# Editing a nanobody against an Lrp/AsnC family regulator

The starting design, a 118-residue nanobody, sat against a largely helical patch of an Lrp/AsnC family transcriptional regulator from Rhodobacterales. All structures were predicted, and each effect came from comparing those models, not from measurement.

Target: MSTCVFIQLRCKPGTTYEVANEIVLRELHSELYSTSGNYDLLLKLYVDEDNDVGKFVNDNLLDIPNIERSLTTLTFKAF

Starting design: EVQLQESGGGLVQAGGSLRLSCAASGSISSFNAMGWYRQAPGKQREVVAVIYSSGSTYYVDSVKGRFTISRDNAKNTVYLQMNSLKPEDTAVYYCNVAILSGRPRAEWGKGTLVTVSS

This is the structural model for those sequences.
């Protein structure tokens, strides 16, 4: 069973498409959007229930170049 | 549709060099990021190098200074020059491309085996 997680990413100015391309090349996303506001990308993905979400984000996203900040939102129930 | 074909793999002695090629066909251009990934037996697939539309590149730390990714936009072909090869570089090497139009996805080649003997 997998947990749905939303991650907002703020990218170094001018690099949002490079970050988006890397997420796609790594096949990390279920959905990926560019967004307005304080963040540049909204990433939806699934993490296996037995995995540490924080470790997953650290191991798979934070070594991607040009990510300045991330905000992870866990979900509990989809309606 | 996009198709990717890798070539240039083989058996090489430690300290040697190989050059991998990945020819892309279909609806892609220099605006699509392309990369090389590898998978060693019993391990997860990992990034090796990426070249972005800007010409910027990324390398995993273990290959920095030894591997060089480059792109020939006229041929839609990406290359990986691998120098100073080590047995730890033994893996199946995969080329991929990021498609951001429509539903974002990666397309992958079938892979080419690189074996580095001691």
């Amino acid at each position: 069973m997998s947990t749905c997680v939303f991650i907002q990413l703020r990218c170094k100015p001018g690099t949002t498409y490079e970050v988006a391309n890397e997420i796609v090349l790594r096949e990390l996303h279920s959905e990926l959007y560019s967004t307005s506001g304080n963040y540049d990308l909204l990433l939806k993905l699934y993490v296996d229930e037995d995995n540490d979400v924080g470790k997953f984000v650290n191991d798979n996203l934070l070594d991607i170049p040009n990510i300045e900040r991330s905000l992870t939102t866990l979900t509990f129930k989809a309606f | 549709e996009v198709q990717l074909q890798e070539s240039g793999g083989g058996l090489v002695q430690a300290g040697g060099s190989l050059r991998l090629s990945c020819a892309a066909s279909g609806s892609i251009s220099s605006f699509n990021a392309m990369g090389w990934y590898r998978q060693a037996p019993g391990k997860q697939r990992e990034v090796v190098a990426v070249i972005y539309s800007s010409g910027s590149t990324y390398y995993v730390d273990s290959v920095k200074g030894r591997f060089t990714i480059s792109r020939d936009n006229a041929k839609n072909t990406v290359y990986l020059q691998m120098n100073s090869l080590k047995p730890e570089d033994t893996a199946v090497y995969y080329c991929n491309v990021a498609i951001l139009s429509g539903r974002p996805r990666a397309e992958w080649g079938k892979g080419t085996l690189v074996t580095v003997s001691s």

Numbering runs sequentially along each chain, without an antibody scheme. The binder's Tyr37, Val50, Asn96, Ala98 and Ala106 surrounded target Leu25, while Ala33 and Leu100 lay against target Asn21. Binder Ser54, Tyr52 and Trp108 hydrogen-bonded to target Glu18, Glu22 and Glu27, respectively. This design served as the first lead.

## Y52H and A106D

With Y52H and A106D, predicted binding fell far below the current lead's. Binder Tyr52 had touched target Glu18 and Asn21 and hydrogen-bonded to Glu22, while binder Ala106 had rested against target Leu25 and Glu27. The mutant could not be placed reliably. Histidine may fall short of Glu22, and aspartate may repel Glu27.

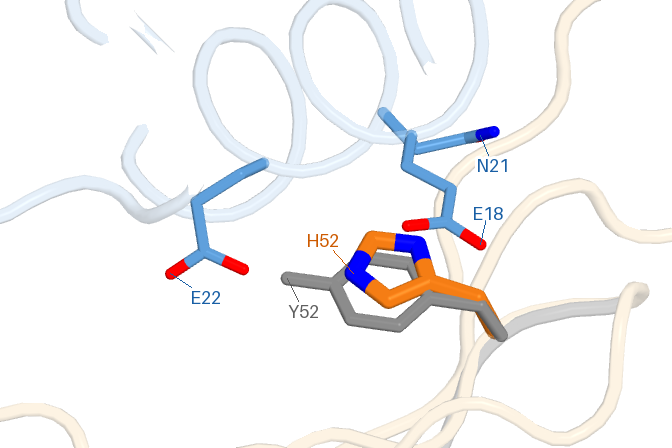
Y52H overlaid on the earlier pose near target Glu18, Asn21 and Glu22, with the old side chain gray, the new orange and target residues blue. These views use one predicted model apiece and draw its polar contacts as dashes; a bond that most other predictions lack is treated as absent in the text.

## N96D and R105L

According to the prediction, N96D with R105L made the binder much worse at holding the target. No dependable pose emerged. In CDR3, Asn96 had hydrogen-bonded to the backbone of target Leu25, whereas Arg105 only grazed target Val24 and His29. Aspartate cannot donate that bond, a plausible but unisolated cause.

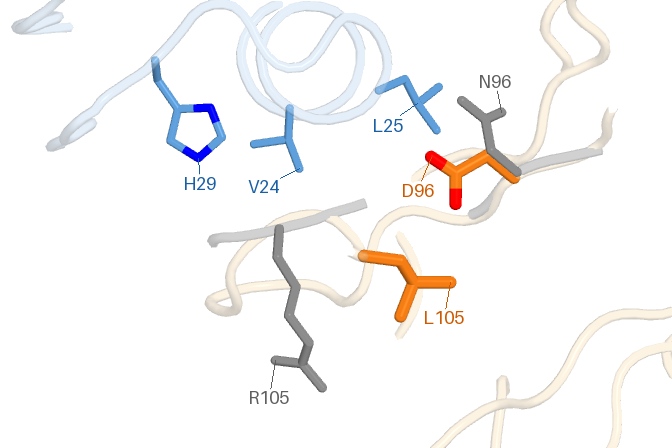
N96D and R105L overlaid on the earlier pose near target Val24, Leu25 and His29.

## I99L and S101P

Incorporating I99L and S101P reduced predicted affinity. In CDR3, Pro101 reached target Tyr17, and position 99 shifted its faint contact from target Val24 to Asn21. Despite other gains, binder Ala33 lost target Asn21 and binder Ala106 lost target Glu27. Proline may have reshaped the loop unfavorably.

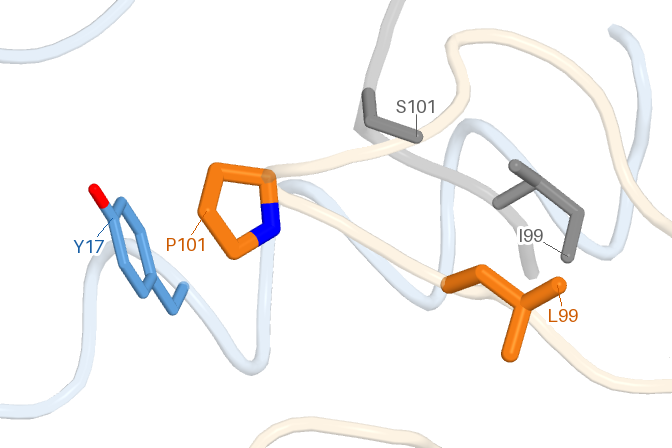
I99L and S101P with target Tyr17.

## P104A

The P104A substitution was neutral for predicted affinity. This CDR3 residue hydrogen-bonded to target His29 through its backbone, which alanine did equally. The lead was unchanged.

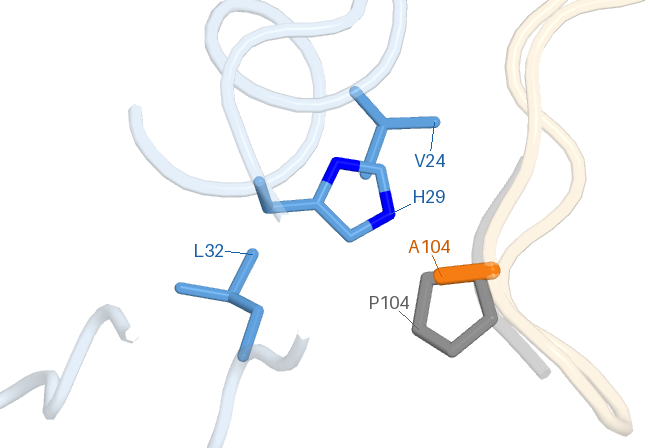
P104A with target Val24, His29 and Leu32.

## F31G and Y58N

The mutant carrying F31G and Y58N was predicted to bind better, and it became the current lead. Position 31, in CDR1, made no lasting target contact before or after. In CDR2, Asn58 lay against target Pro65 as tyrosine had. These contacts did not explain the gain.

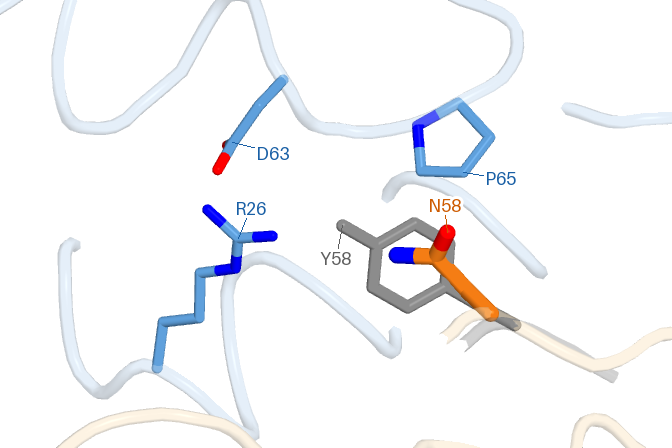
Y58N with target Arg26, Asp63 and Pro65.

## V50T

Introduced into this binder, V50T improved predicted binding and was carried forward in the current lead. In CDR2, Val50 had touched target Leu25; Thr50 instead lay against target Glu22 and hydrogen-bonded to it. Threonine resembles valine in size, so it probably gave the carboxylate a partner without crowding the site.

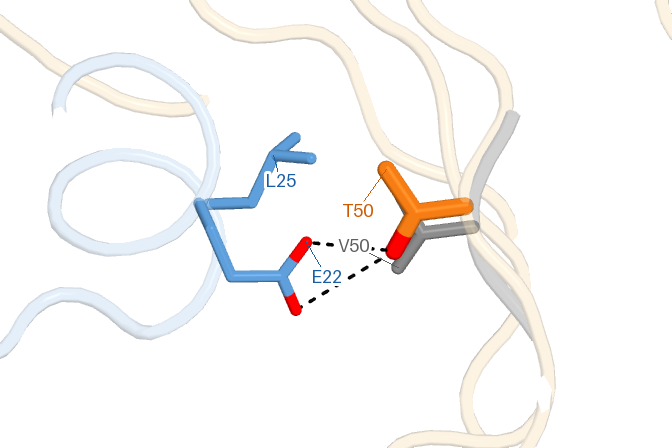
V50T with target Glu22 and Leu25.

## T50R and L100I

T50R with L100I sent predicted binding sharply down. Binder Arg50 formed a salt bridge with target Glu22 but also approached the positively charged target Arg26. Binder Tyr52 lost its bond to Glu22, and binder Asn58 left target Pro65. Ile100 kept leucine's contacts and added target Tyr17. Arginine's bulk and charge repulsion seemed the likelier cause, although neither edit was tested alone.

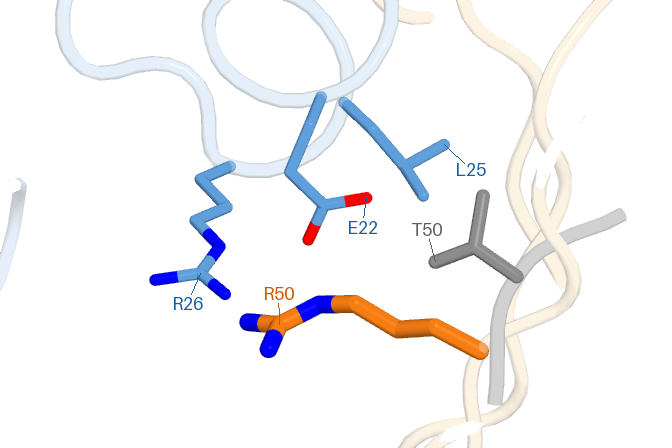
T50R with target Glu22, Leu25 and Arg26.

## R105H

In the prediction, R105H left the binder no better or worse at holding the target. Both side chains merely brushed target Val24 and His29, consistent with a peripheral position. The edit was not retained.

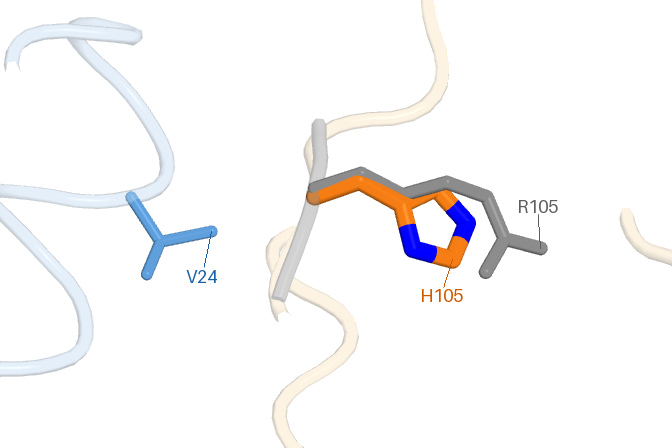
R105H with target Val24.

## A98D

Incorporating A98D greatly reduced predicted affinity. In CDR3, Ala98 had nestled against target Asn21, Val24 and Leu25, and the mutant had no trustworthy pose. A larger, charged side chain probably could not be buried against this mostly nonpolar surface.

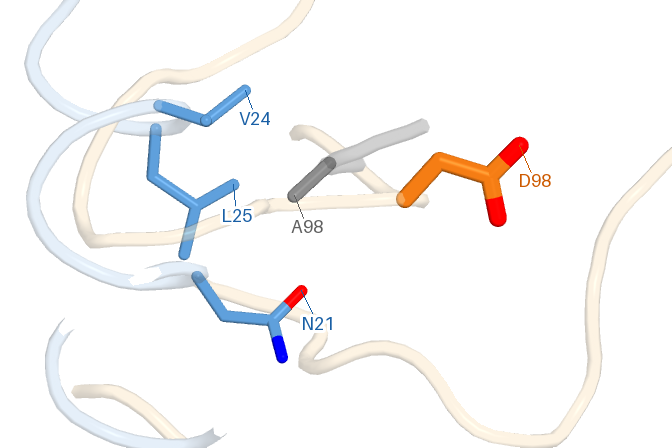
A98D overlaid on the earlier pose near target Asn21, Val24 and Leu25.

## N96L

The N96L substitution lowered predicted affinity. Binder Leu96 still touched target Leu25 but could not hydrogen-bond to its backbone, and binder Thr50 no longer packed against target Glu22. Nonpolar contact apparently did not replace the amide's bond.

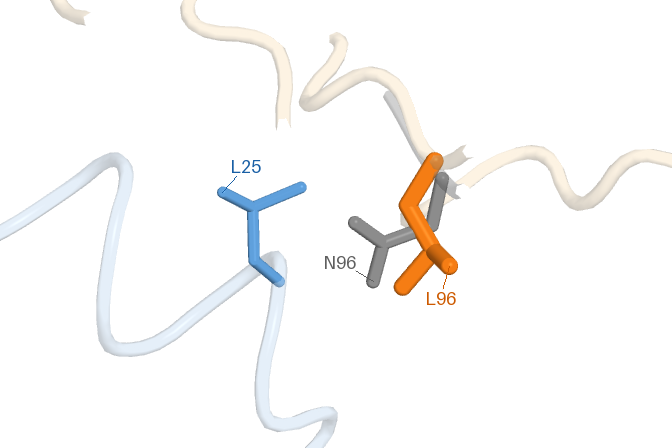
N96L with target Leu25.

## N96I

The N96I mutant was expected to bind far worse than the current lead. Isoleucine likewise kept the contact with target Leu25 and lost the backbone bond. Binder Tyr37 took up a bond to that backbone, and binder Thr50 shifted its packing from target Glu22 to Leu25, without rescuing the mutant. Branching close to the main chain may have made isoleucine a poorer fit than leucine.

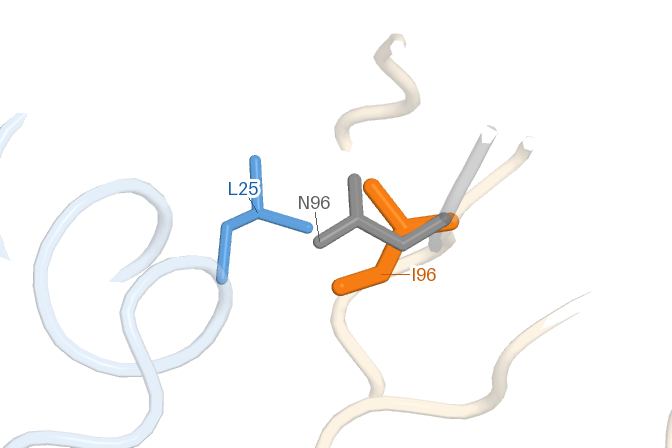
N96I with target Leu25.

## S56H and P104Q

Together, S56H and P104Q were a setback for predicted binding. Binder Ser56 had scarcely reached target Glu18, whereas His56 packed against it and formed a hydrogen bond. Binder Gln104 kept the bond to target His29, packed against that residue and bonded to the target Leu32 backbone, but lost proline's contact with target Val24. The richer contacts offered no clear explanation for the decline.

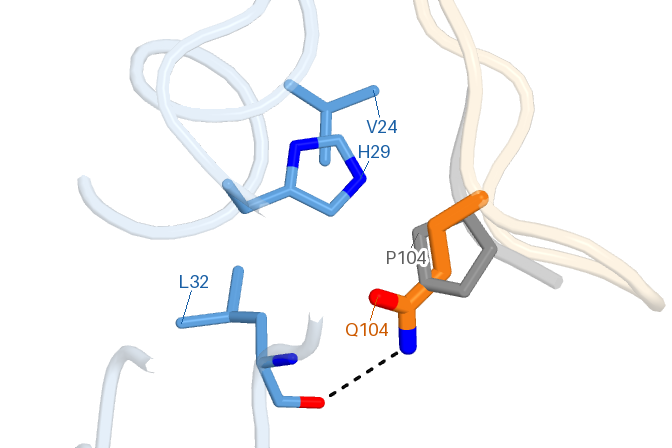
P104Q with target Val24, His29 and Leu32.

## N58L

With N58L, predicted binding stayed roughly flat, and the lead was unchanged. Leucine rested on target Pro65 as asparagine had, suggesting that this contact did not depend on polarity.

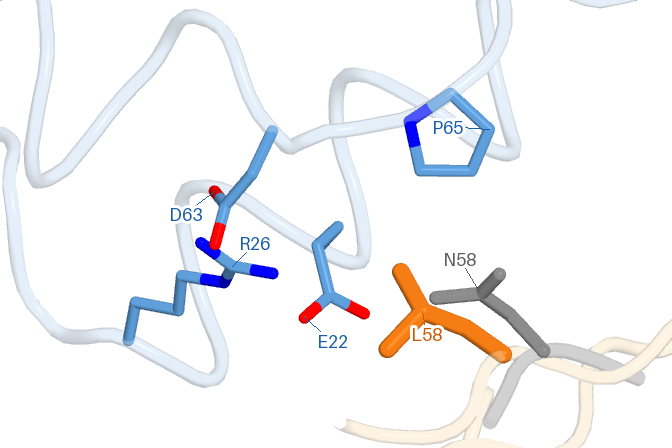
N58L with target Glu22, Arg26, Asp63 and Pro65.

## Y52W and N96F

According to the prediction, Y52W with N96F greatly weakened the binder's hold. Binder Trp52 still touched target Glu18 and Phe96 still touched target Leu25, but the hydrogen bonds from both positions disappeared. So did those from binder Thr50 to target Glu22 and binder Ser54 to target Glu18. The larger rings probably disturbed the whole polar network.

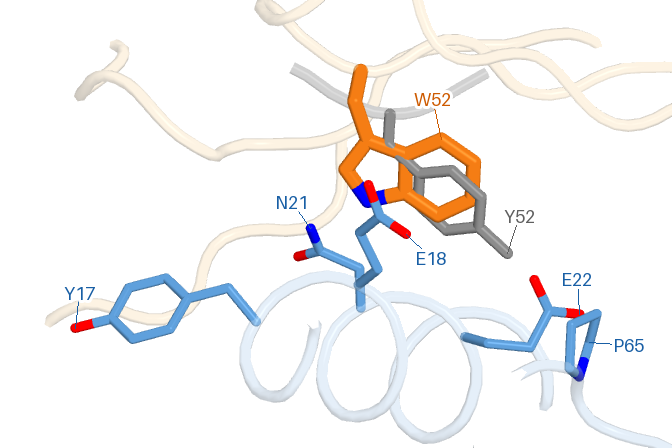
Y52W with target Tyr17, Glu18, Asn21, Glu22 and Pro65.

## N58Y

Incorporating N58Y did not appreciably alter predicted affinity, so Asn58 stayed. The restored tyrosine touched target Pro65 and added a hydrogen bond to target Asp63, to no evident benefit. This indifference hinted that F31G had driven the earlier paired gain, although Thr50 was now present too.

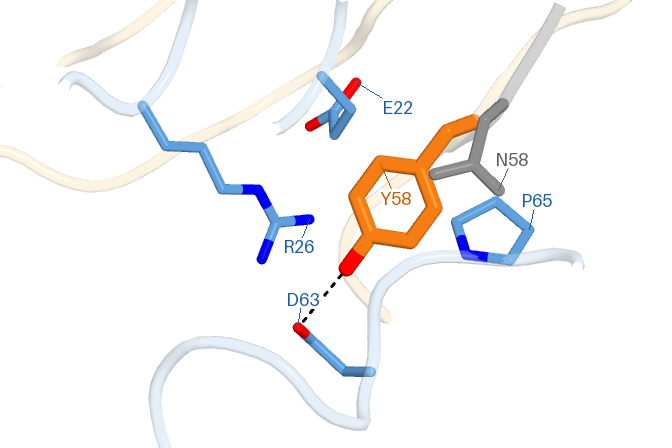
N58Y with target Glu22, Arg26, Asp63 and Pro65.

## Y52I and R105K

The Y52I and R105K substitutions sharply reduced predicted affinity. Binder Ile52 retained contact with target Glu18 but could not bond to Glu22, and binder Asn96 stopped packing against target Leu25. Lys105 remained as marginal as arginine. Because position 105 had tolerated histidine, losing tyrosine was the more probable cause.

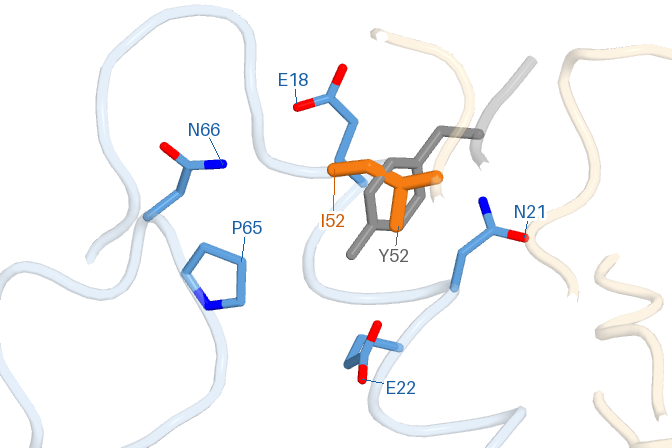
Y52I with target Glu18, Asn21, Glu22, Pro65 and Asn66.

## Y52T and V97I

The mutant with Y52T and V97I was predicted to bind less well. Binder Thr52 touched target Glu18, but its hydroxyl apparently could not reach Glu22. Position 97 only skimmed target Leu25 with either side chain. New hydrogen bonds from the binder's Gly31 and Ala33 backbones to target Asn21 did not make up the difference.

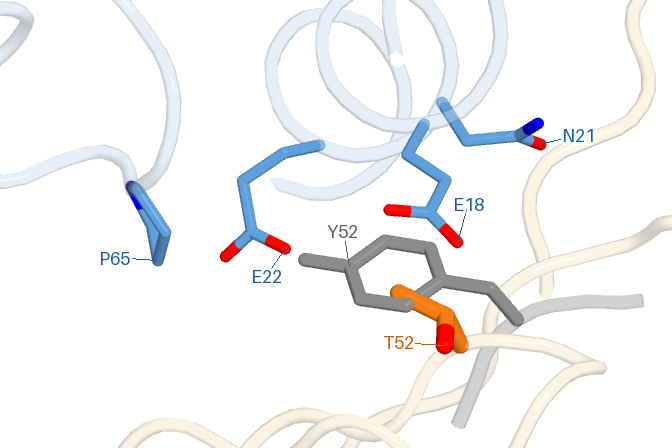
Y52T with target Glu18, Asn21, Glu22 and Pro65.

## N58Y and S101G

Introduced together, N58Y and S101G were neutral for predicted binding and were not retained. Binder Tyr58 again touched target Pro65 and bonded to Asp63, while position 101 made no sustained target contact as serine or glycine.

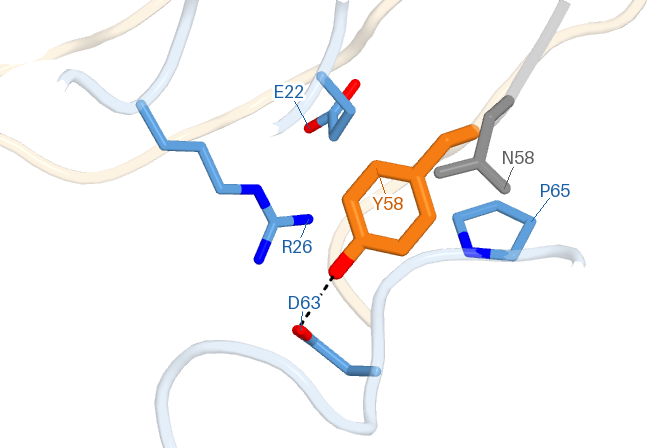
N58Y with target Glu22, Arg26, Asp63 and Pro65.

## The final design and what the target favors

The best design carried F31G, V50T and Y58N. Its interface was confidently modelled, and its predicted binding was far better than the starting design's.

Final design: EVQLQESGGGLVQAGGSLRLSCAASGSISSGNAMGWYRQAPGKQREVVATIYSSGSTNYVDSVKGRFTISRDNAKNTVYLQMNSLKPEDTAVYYCNVAILSGRPRAEWGKGTLVTVSS

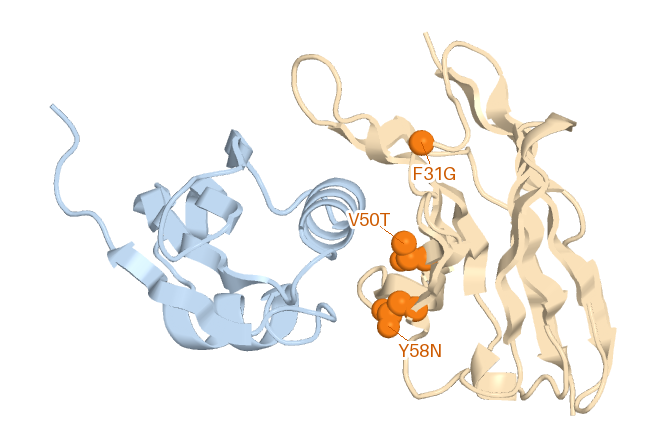
The final complex, with the target pale blue, the binder pale orange and side chains that differ from the start as orange spheres.

The predictions favored a close fit around target Asn21, Val24 and Leu25, with uncharged hydrogen-bond donors alongside. On the binder, that meant a small nonpolar Ala98, an Asn96 amide directed at the Leu25 backbone, and hydroxyls from the compact Thr50 and the long Tyr52 directed at Glu22. Tyr52 was only replaced in paired edits, but every such mutant fared worse. Binder Ala33, Tyr37, Ser54 and Trp108 also contributed contacts and went untested, while Leu100 and Ala106 were never changed alone.

Binder positions 58 and 105 tolerated different side chains, and 104 accepted alanine; extra bonds at these margins brought no predicted gain. The models argued against charge at 98, nonpolar replacements at 96 and, less directly, aspartate at 96 or a long cation at 50, beside target Arg26.